Nanobody Variants Against an ArsR-Type Domain

The surface this nanobody covers on its target, an HTH arsR-type domain-containing protein, is part helix and part strand. The helices offer a mix of nonpolar and polar side chains, while the neighbouring strands also offer backbone groups for hydrogen bonding.

Target sequence: MELQQALIVFDALSQETRLHAFRLLVKAGNEGLAAGYISEQLNTPHNTLSFHLTHLVNAGIVHSQKQGRSVIYRADFDQMHDLIGFMVKDCCSDERANIREDLNTGCSVIELASCCENPVK

Starting nanobody: QVQLQESGGGLVQAGGSLRLSCAASGYTDDIEIMAWYRQAPGKEREFVAAINEEGDTAYADSVKGRFTISRDNAKNTVYLQMNSLKPEDTAVYYCAAFGYDDDVEVLYWGQGTQVTVSS

Predicted structure:
Amino acid sequence: MELQQALIVFDALSQETRLHAFRLLVKAGNEGLAAGYISEQLNTPHNTLSFHLTHLVNAGIVHSQKQGRSVIYRADFDQMHDLIGFMVKDCCSDERANIREDLNTGCSVIELASCCENPVK
Amino acid sequence: QVQLQESGGGLVQAGGSLRLSCAASGYTDDIEIMAWYRQAPGKEREFVAAINEEGDTAYADSVKGRFTISRDNAKNTVYLQMNSLKPEDTAVYYCAAFGYDDDVEVLYWGQGTQVTVSS
């Protein structure tokens, strides 16, 4: 991820409703959420929410797809991974910050060795 | 396939007004939101105003009360009435359209029109 794309993503997340919506989508995983559910959870009117979700889609960190009369939104986890990678890149010449896969869960893991701690396991 | 053409930019004195137009052409049936963005020199592109098919609107705080977005659905045209212009409104103004192609999101951009507000 390049600096310009990172700035676009940070600008898109720099608003309360958009940040809450993005966090809900992260929790939902690859299944995503319908706009109506997001509207209910955030207590945000559907018309106002649609403009915010469009901003997230334009930034490339959320995708949407019509399914019948519904629009399903999904977080782009690859973009999220690349953003975090951009932020921690060159941070640790001695590997203080790493992005790796946990072999037991298959999830991406970000390790910050800011205190030089031994891993718990 | 959507093409967006902006017009109405130019030079105006502070306190003046301009009206921008954006005509959408091509396959416009699936456009749901039309919007204006702007980019001042050395700054990132920022949101200005948006309107949906139902006529609901949203505005950036910096332009509320001064700018009005409107839409003529019969002509597939969106307008931005800009009143009480300030030097900080100087930017290239871009029209944007958000919609769907085969149920997948698409975003279209115009070429931009320059607005310059002199003090």

All structures here are predicted, and every outcome is computed from their interfaces rather than measured. Numbering runs sequentially along each chain, without an antibody scheme. Each round modifies the baseline, the best design so far.

What happens when E105G removes a side chain from the binder's CDR3? The modelled interaction gets stronger, and this variant becomes the baseline. The glutamate lies against target V57 and H63, hydrogen bonding to H63 and the S64 backbone. Glycine trades these contacts for a backbone-to-backbone hydrogen bond with S64, and binder Y100 gains contact with target Q65. Losing the side chain probably lets the loop approach the strand more closely.

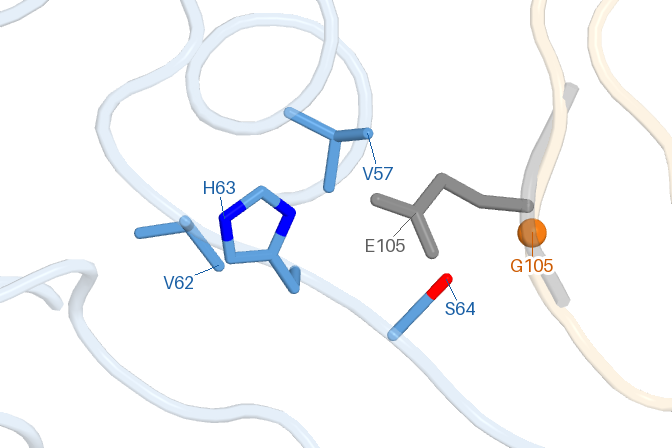
E105G beside target V57, H63 and S64, with the old side chain gray, the new residue orange and the target's residues blue. Dashes in these pictures mark polar contacts in a single prediction; the text goes by what most predictions agree on, which may be fewer bonds.

How do E32D in CDR1 and I51W and N52I in CDR2 fare together? The design ranks far worse. In the baseline, binder E32 forms a salt bridge with target K66, while N52 rests on target F51 and I51 grazes it. The variant has no reliable predicted placement, and no single substitution can be blamed.

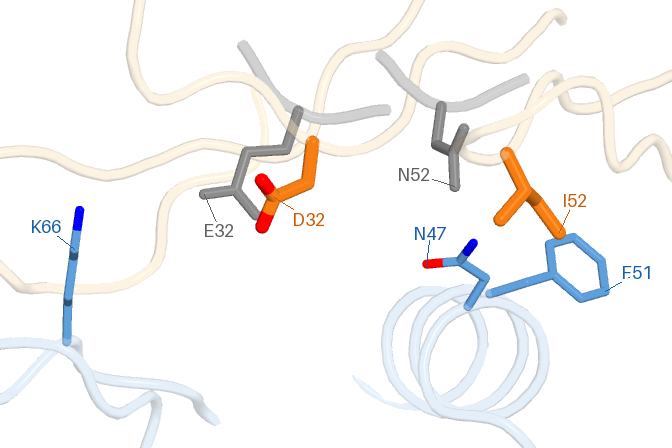
N52I and E32D with target N47, F51 and K66.

What about I51V and D56Y in CDR2, with V104S in CDR3? The ranking is about level, so the baseline stays. Tyrosine still touches target N47 but lacks the aspartate's hydrogen bond to it and its contact with target F51. Binder N52 now bonds to N47, and D30 replaces E32 as the partner of target K66, exchanges that may cancel out. Binder positions 51 and 104 remain marginal.

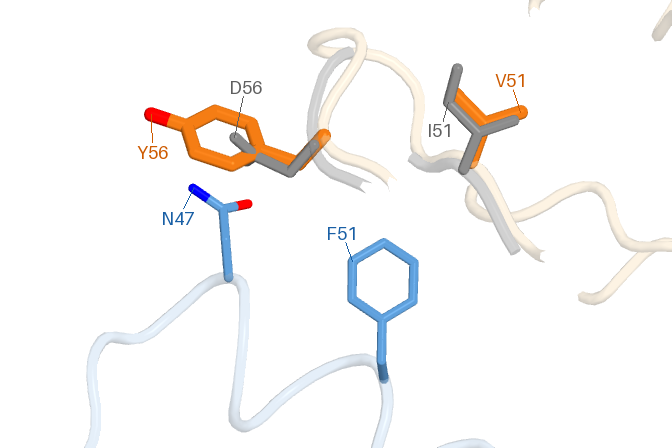
D56Y and I51V with target N47 and F51.

What does I33F do in CDR1? It makes the modelled interaction much weaker. Isoleucine fits against F51 and T54 on the target helix, whereas the phenylalanine variant cannot be placed with confidence. The ring is also hydrophobic, but may be too bulky for this spot.

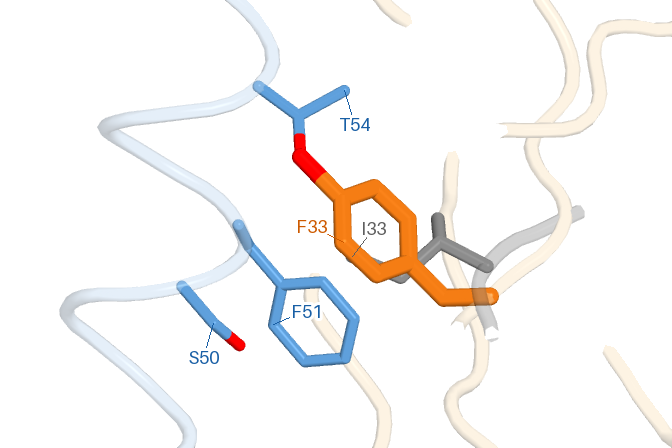
I33F with target S50, F51 and T54.

How does F98S in CDR3 compare? It ranks far worse. Binder F98 covers target T54 and V57, and with serine no dependable complex emerges. A small polar side chain presumably cannot replace the ring's nonpolar surface.

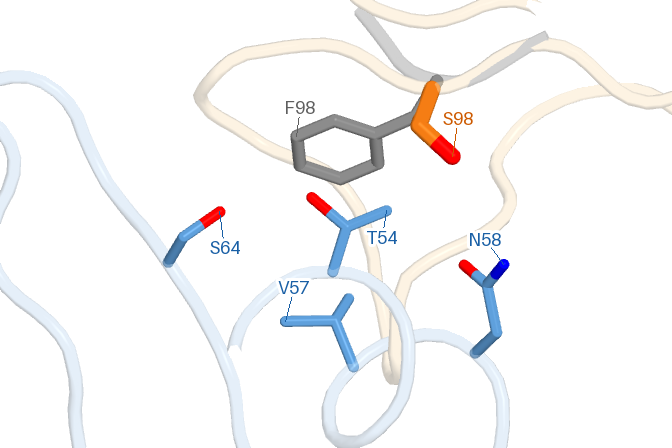
F98S laid onto the baseline's pose, with target T54, V57 and N58.

What follows from Y100W, also in CDR3? The modelled interaction weakens sharply. Tyrosine hydrogen bonds to target S64 and lies along S64, Q65 and K66, while tryptophan leaves the binding mode unresolved. Its larger ring system lacks the hydroxyl, so both shape and bonding may suffer.

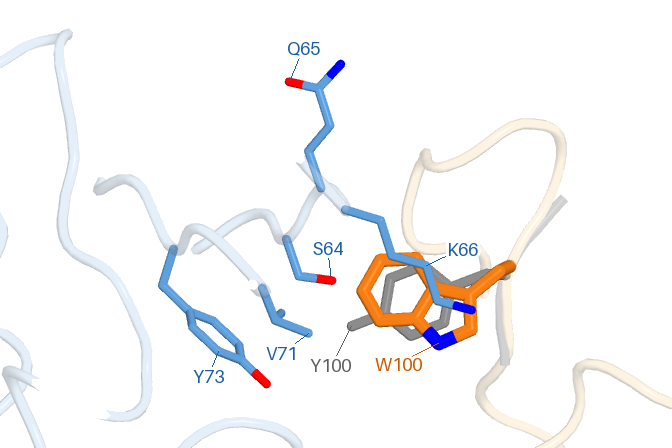
Y100W with target S64, Q65 and K66.

And a smaller ring there, Y100H? This too ranks far worse, with no convincing placement. Histidine can form hydrogen bonds, but perhaps cannot reach target S64 while covering the strand as tyrosine does.

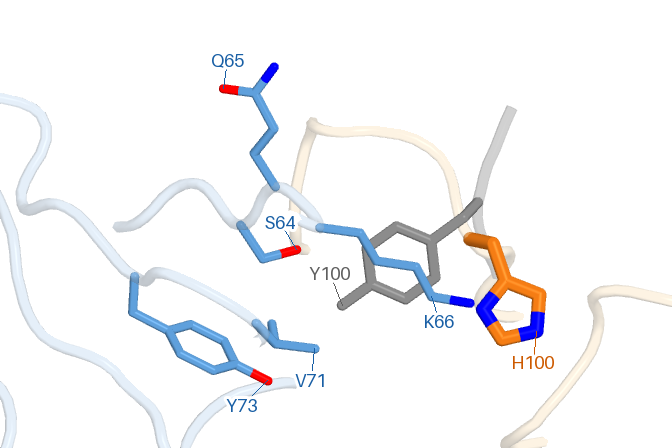
Y100H laid onto the baseline's pose, with target S64, Q65 and K66.

How does the binder respond to I33D? The modelled interaction becomes far weaker, and its geometry uncertain. Aspartate would put a charge where isoleucine meets target F51 and T54, and burying an unpaired charge is costly. Together with I33F, this suggests a need for a nonpolar side chain of moderate size.

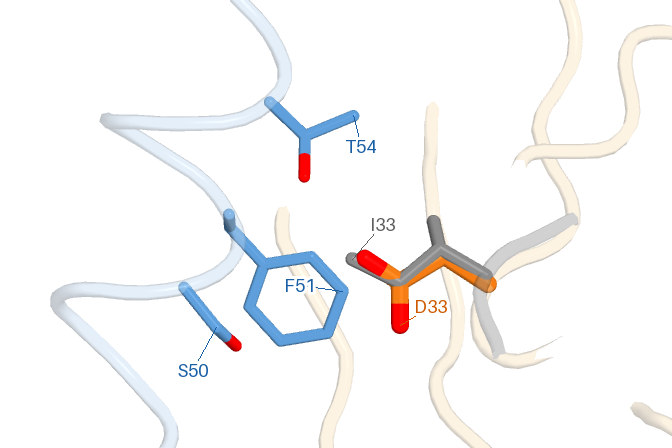
I33D superimposed on the baseline's pose, with target S50, F51 and T54.

Where does G105T rank? Far below the baseline. Glycine's backbone bonds to that of target S64, but the threonine variant finds no trustworthy fit. Threonine branches right beside the backbone and may crowd the strand, whereas the original glutamate, though longer, can bend away.

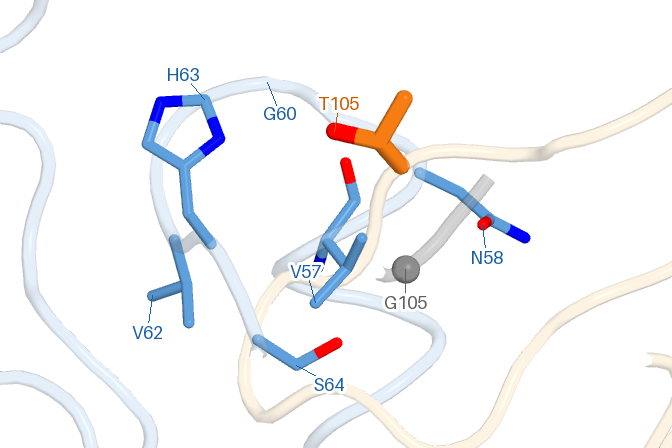
G105T laid onto the baseline's pose, with target V57, H63 and S64.

What is the effect of F98L? The modelled interaction gets weaker, though less drastically than with serine. Leucine keeps target T54 but loses V57, and binder framework residue E44 loses touch with target L7. Nonpolar character seems to do part of the job, with the ring supplying extra reach.

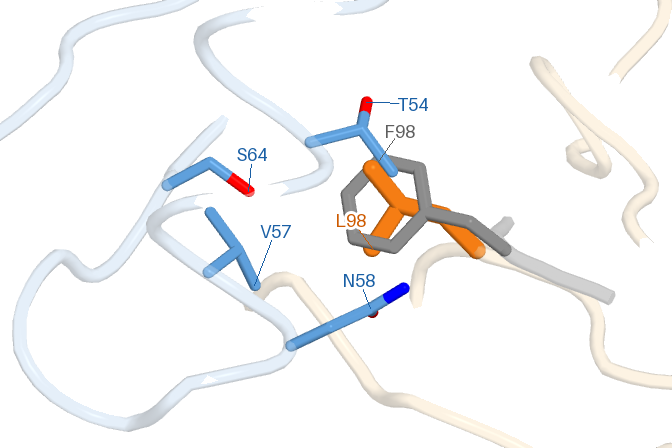
F98L with target T54, V57 and N58.

How does F98H fare at the same position? It ranks far worse. Phenylalanine's contacts with target T54 and V57 give way to a complex too uncertain to interpret. Since leucine does better than histidine, hydrophobicity probably matters more here than simply having a ring.

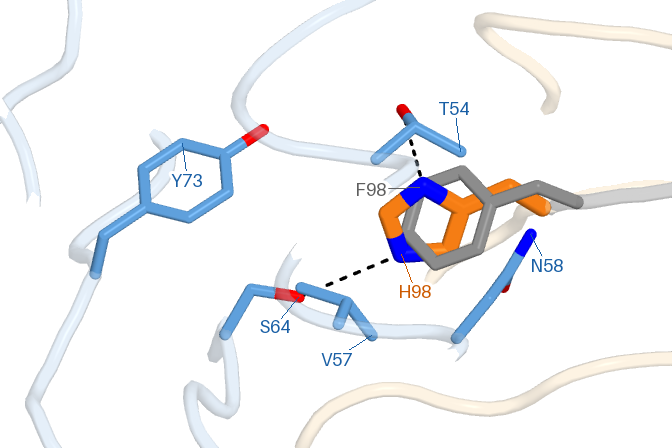
F98H with target T54, V57 and N58.

What comes of combining A50E in CDR2 with Y100I and D103L in CDR3? The modelled interaction is much weaker, with no settled arrangement. In the baseline, binder A50 touches target F51, Y100 lines the strand, and D103 pairs its backbone with that of target K66. Earlier rounds suggest that losing the tyrosine could suffice, but this round cannot separate the substitutions.

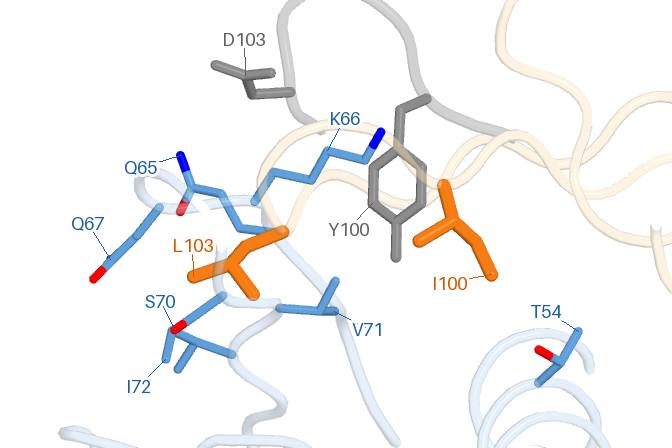
Y100I and D103L superimposed on the baseline's pose, with target Q65, K66 and V71.

What if I33W, N52G and V104L arrive together? The result ranks far worse and cannot be positioned reliably. Binder I33 and N52 both meet target F51 in the baseline, while V104 only brushes the strand. Crowding by tryptophan would agree with I33F, although the other substitutions may contribute.

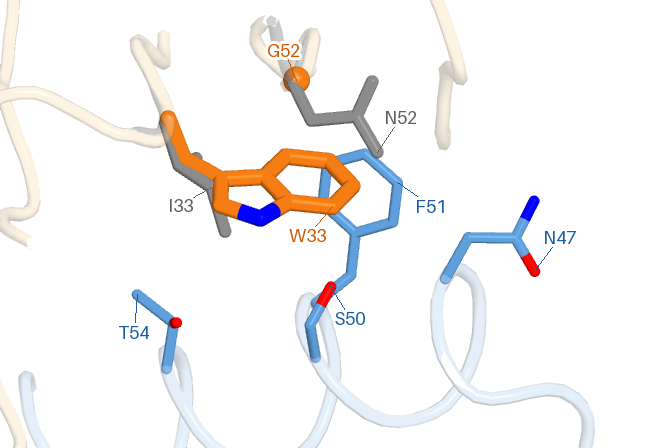
I33W and N52G laid onto the baseline's pose, with target N47, F51 and T54.

How about I51V with the CDR3 substitutions F98W and L107K? The modelled interaction gets far weaker. Binder F98 and L107 ordinarily cover target T54, V57 and N58, and the variant yields no credible contacts to compare. Because I51V appears in an earlier neutral round, suspicion falls on the larger ring or the new charge, though neither is isolated.

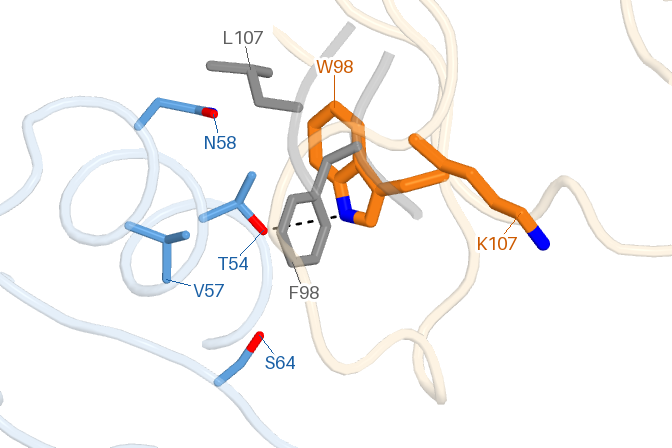
F98W and L107K with target T54, V57 and N58.

What does V104I do alone? It leaves the ranking essentially unchanged and is not carried forward. Isoleucine rests against target Q65, which valine only skims, but binder D56 loses its hydrogen bond to target N47. The gain and loss may offset each other.

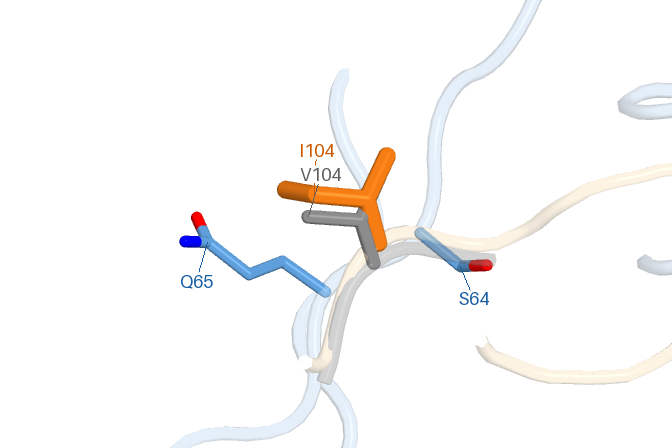
V104I with target S64 and Q65.

What is the result of L107F? It ranks better and joins G105 in the baseline. Leucine contacts only target N58, whereas phenylalanine also reaches T54 and V57. The broader ring plausibly extends the nonpolar cover that binder F98 gives this helix.

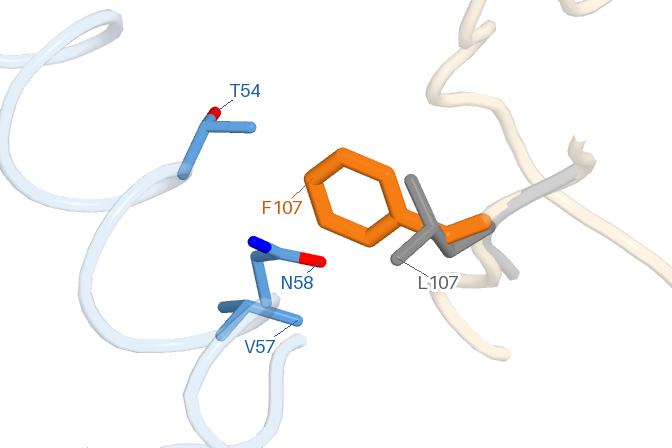
L107F with target T54, V57 and N58.

How do A58E in CDR2 and D101E and D102N in CDR3 fare as a set? The modelled interaction gets much stronger, and all three enter the baseline. Binder E58 keeps alanine's contact with target F51 and also lies against H55, hydrogen bonding to it. Binder framework residue F47 gains contact with H55 too. Positions 101 and 102 make no consistent target contact before or after, so A58E is the likeliest contributor, but it is not tested alone.

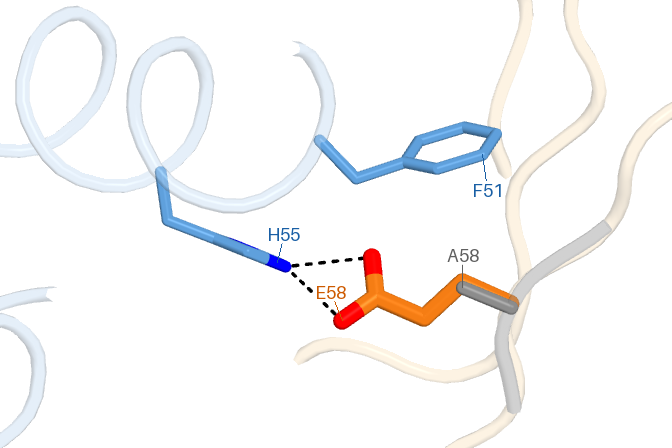
A58E with target F51 and H55.

What does F107L do in this setting? The design ranks worse, so phenylalanine stays. Leucine retains target N58 but gives up T54 and V57, supporting the value of the ring in a second background.

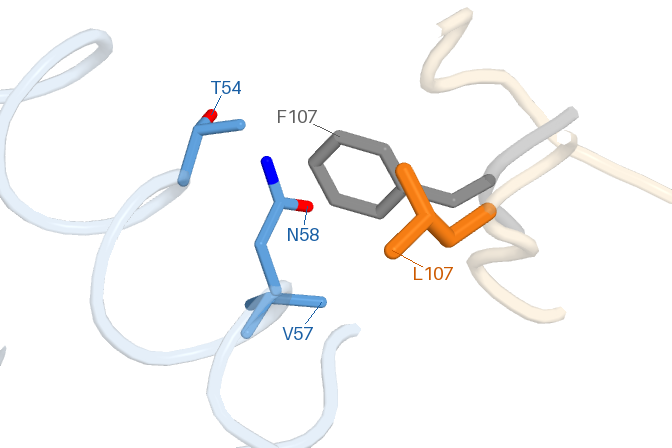
F107L with target T54, V57 and N58.

How does E58M compare? The modelled interaction weakens, and glutamate is kept. Methionine touches target F51 and H52 but loses H55 and its hydrogen bond. Binder F47 also leaves H55, and the baseline's salt bridge from binder D30 to target K66 disappears. Length alone seems insufficient without a good hydrogen-bonding partner for the histidine.

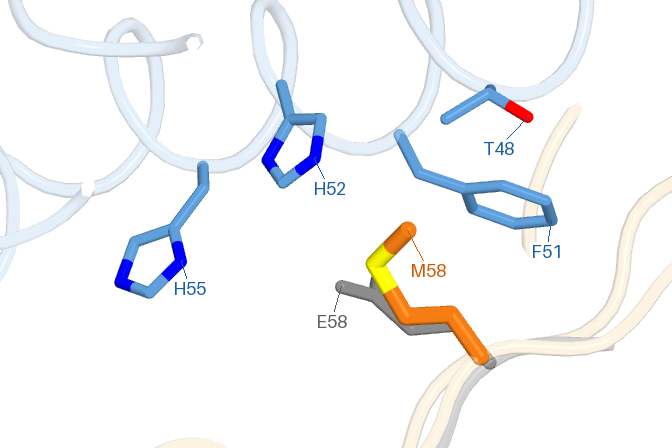
E58M with target F51, H52 and H55.

The best design overall carries A58E, D101E, D102N, E105G and L107F. It ranks far better than the start, and its interface is predicted with moderate confidence.

Its sequence: QVQLQESGGGLVQAGGSLRLSCAASGYTDDIEIMAWYRQAPGKEREFVAAINEEGDTEYADSVKGRFTISRDNAKNTVYLQMNSLKPEDTAVYYCAAFGYENDVGVFYWGQGTQVTVSS

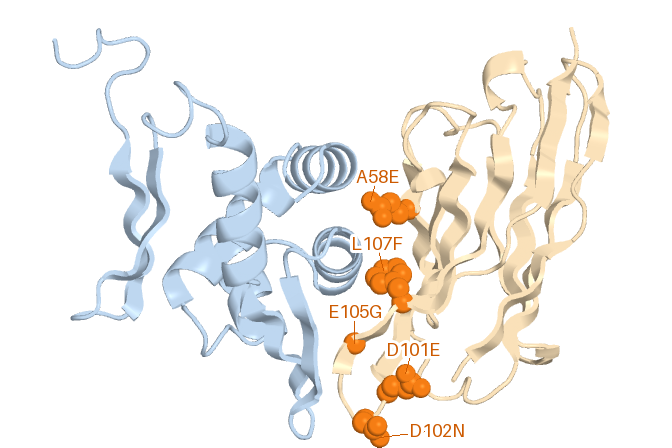
The whole final complex, with the target pale blue, the binder pale orange and side chains that differ from the start as orange spheres.

On the target helix, the predictions favor closely fitted nonpolar side chains: binder I33 against target F51 and T54, and phenylalanines at binder 98 and 107 over target T54 and V57. Binder A50, N52 and D56 surround target F51, while glutamate at binder 58 supplies a polar partner for target H55. Along the strand, they favor tyrosine at binder 100, glycine at 105 for backbone pairing with target S64, and the backbone bond from binder D103 to target K66, with an acidic CDR1 residue near that lysine.

Binder positions 51 and 104 appear to tolerate modest changes. The predictions disfavor a ring or a negative charge at binder 33, smaller or polar residues at 98, other rings in place of Y100, threonine at 105, and methionine in place of E58.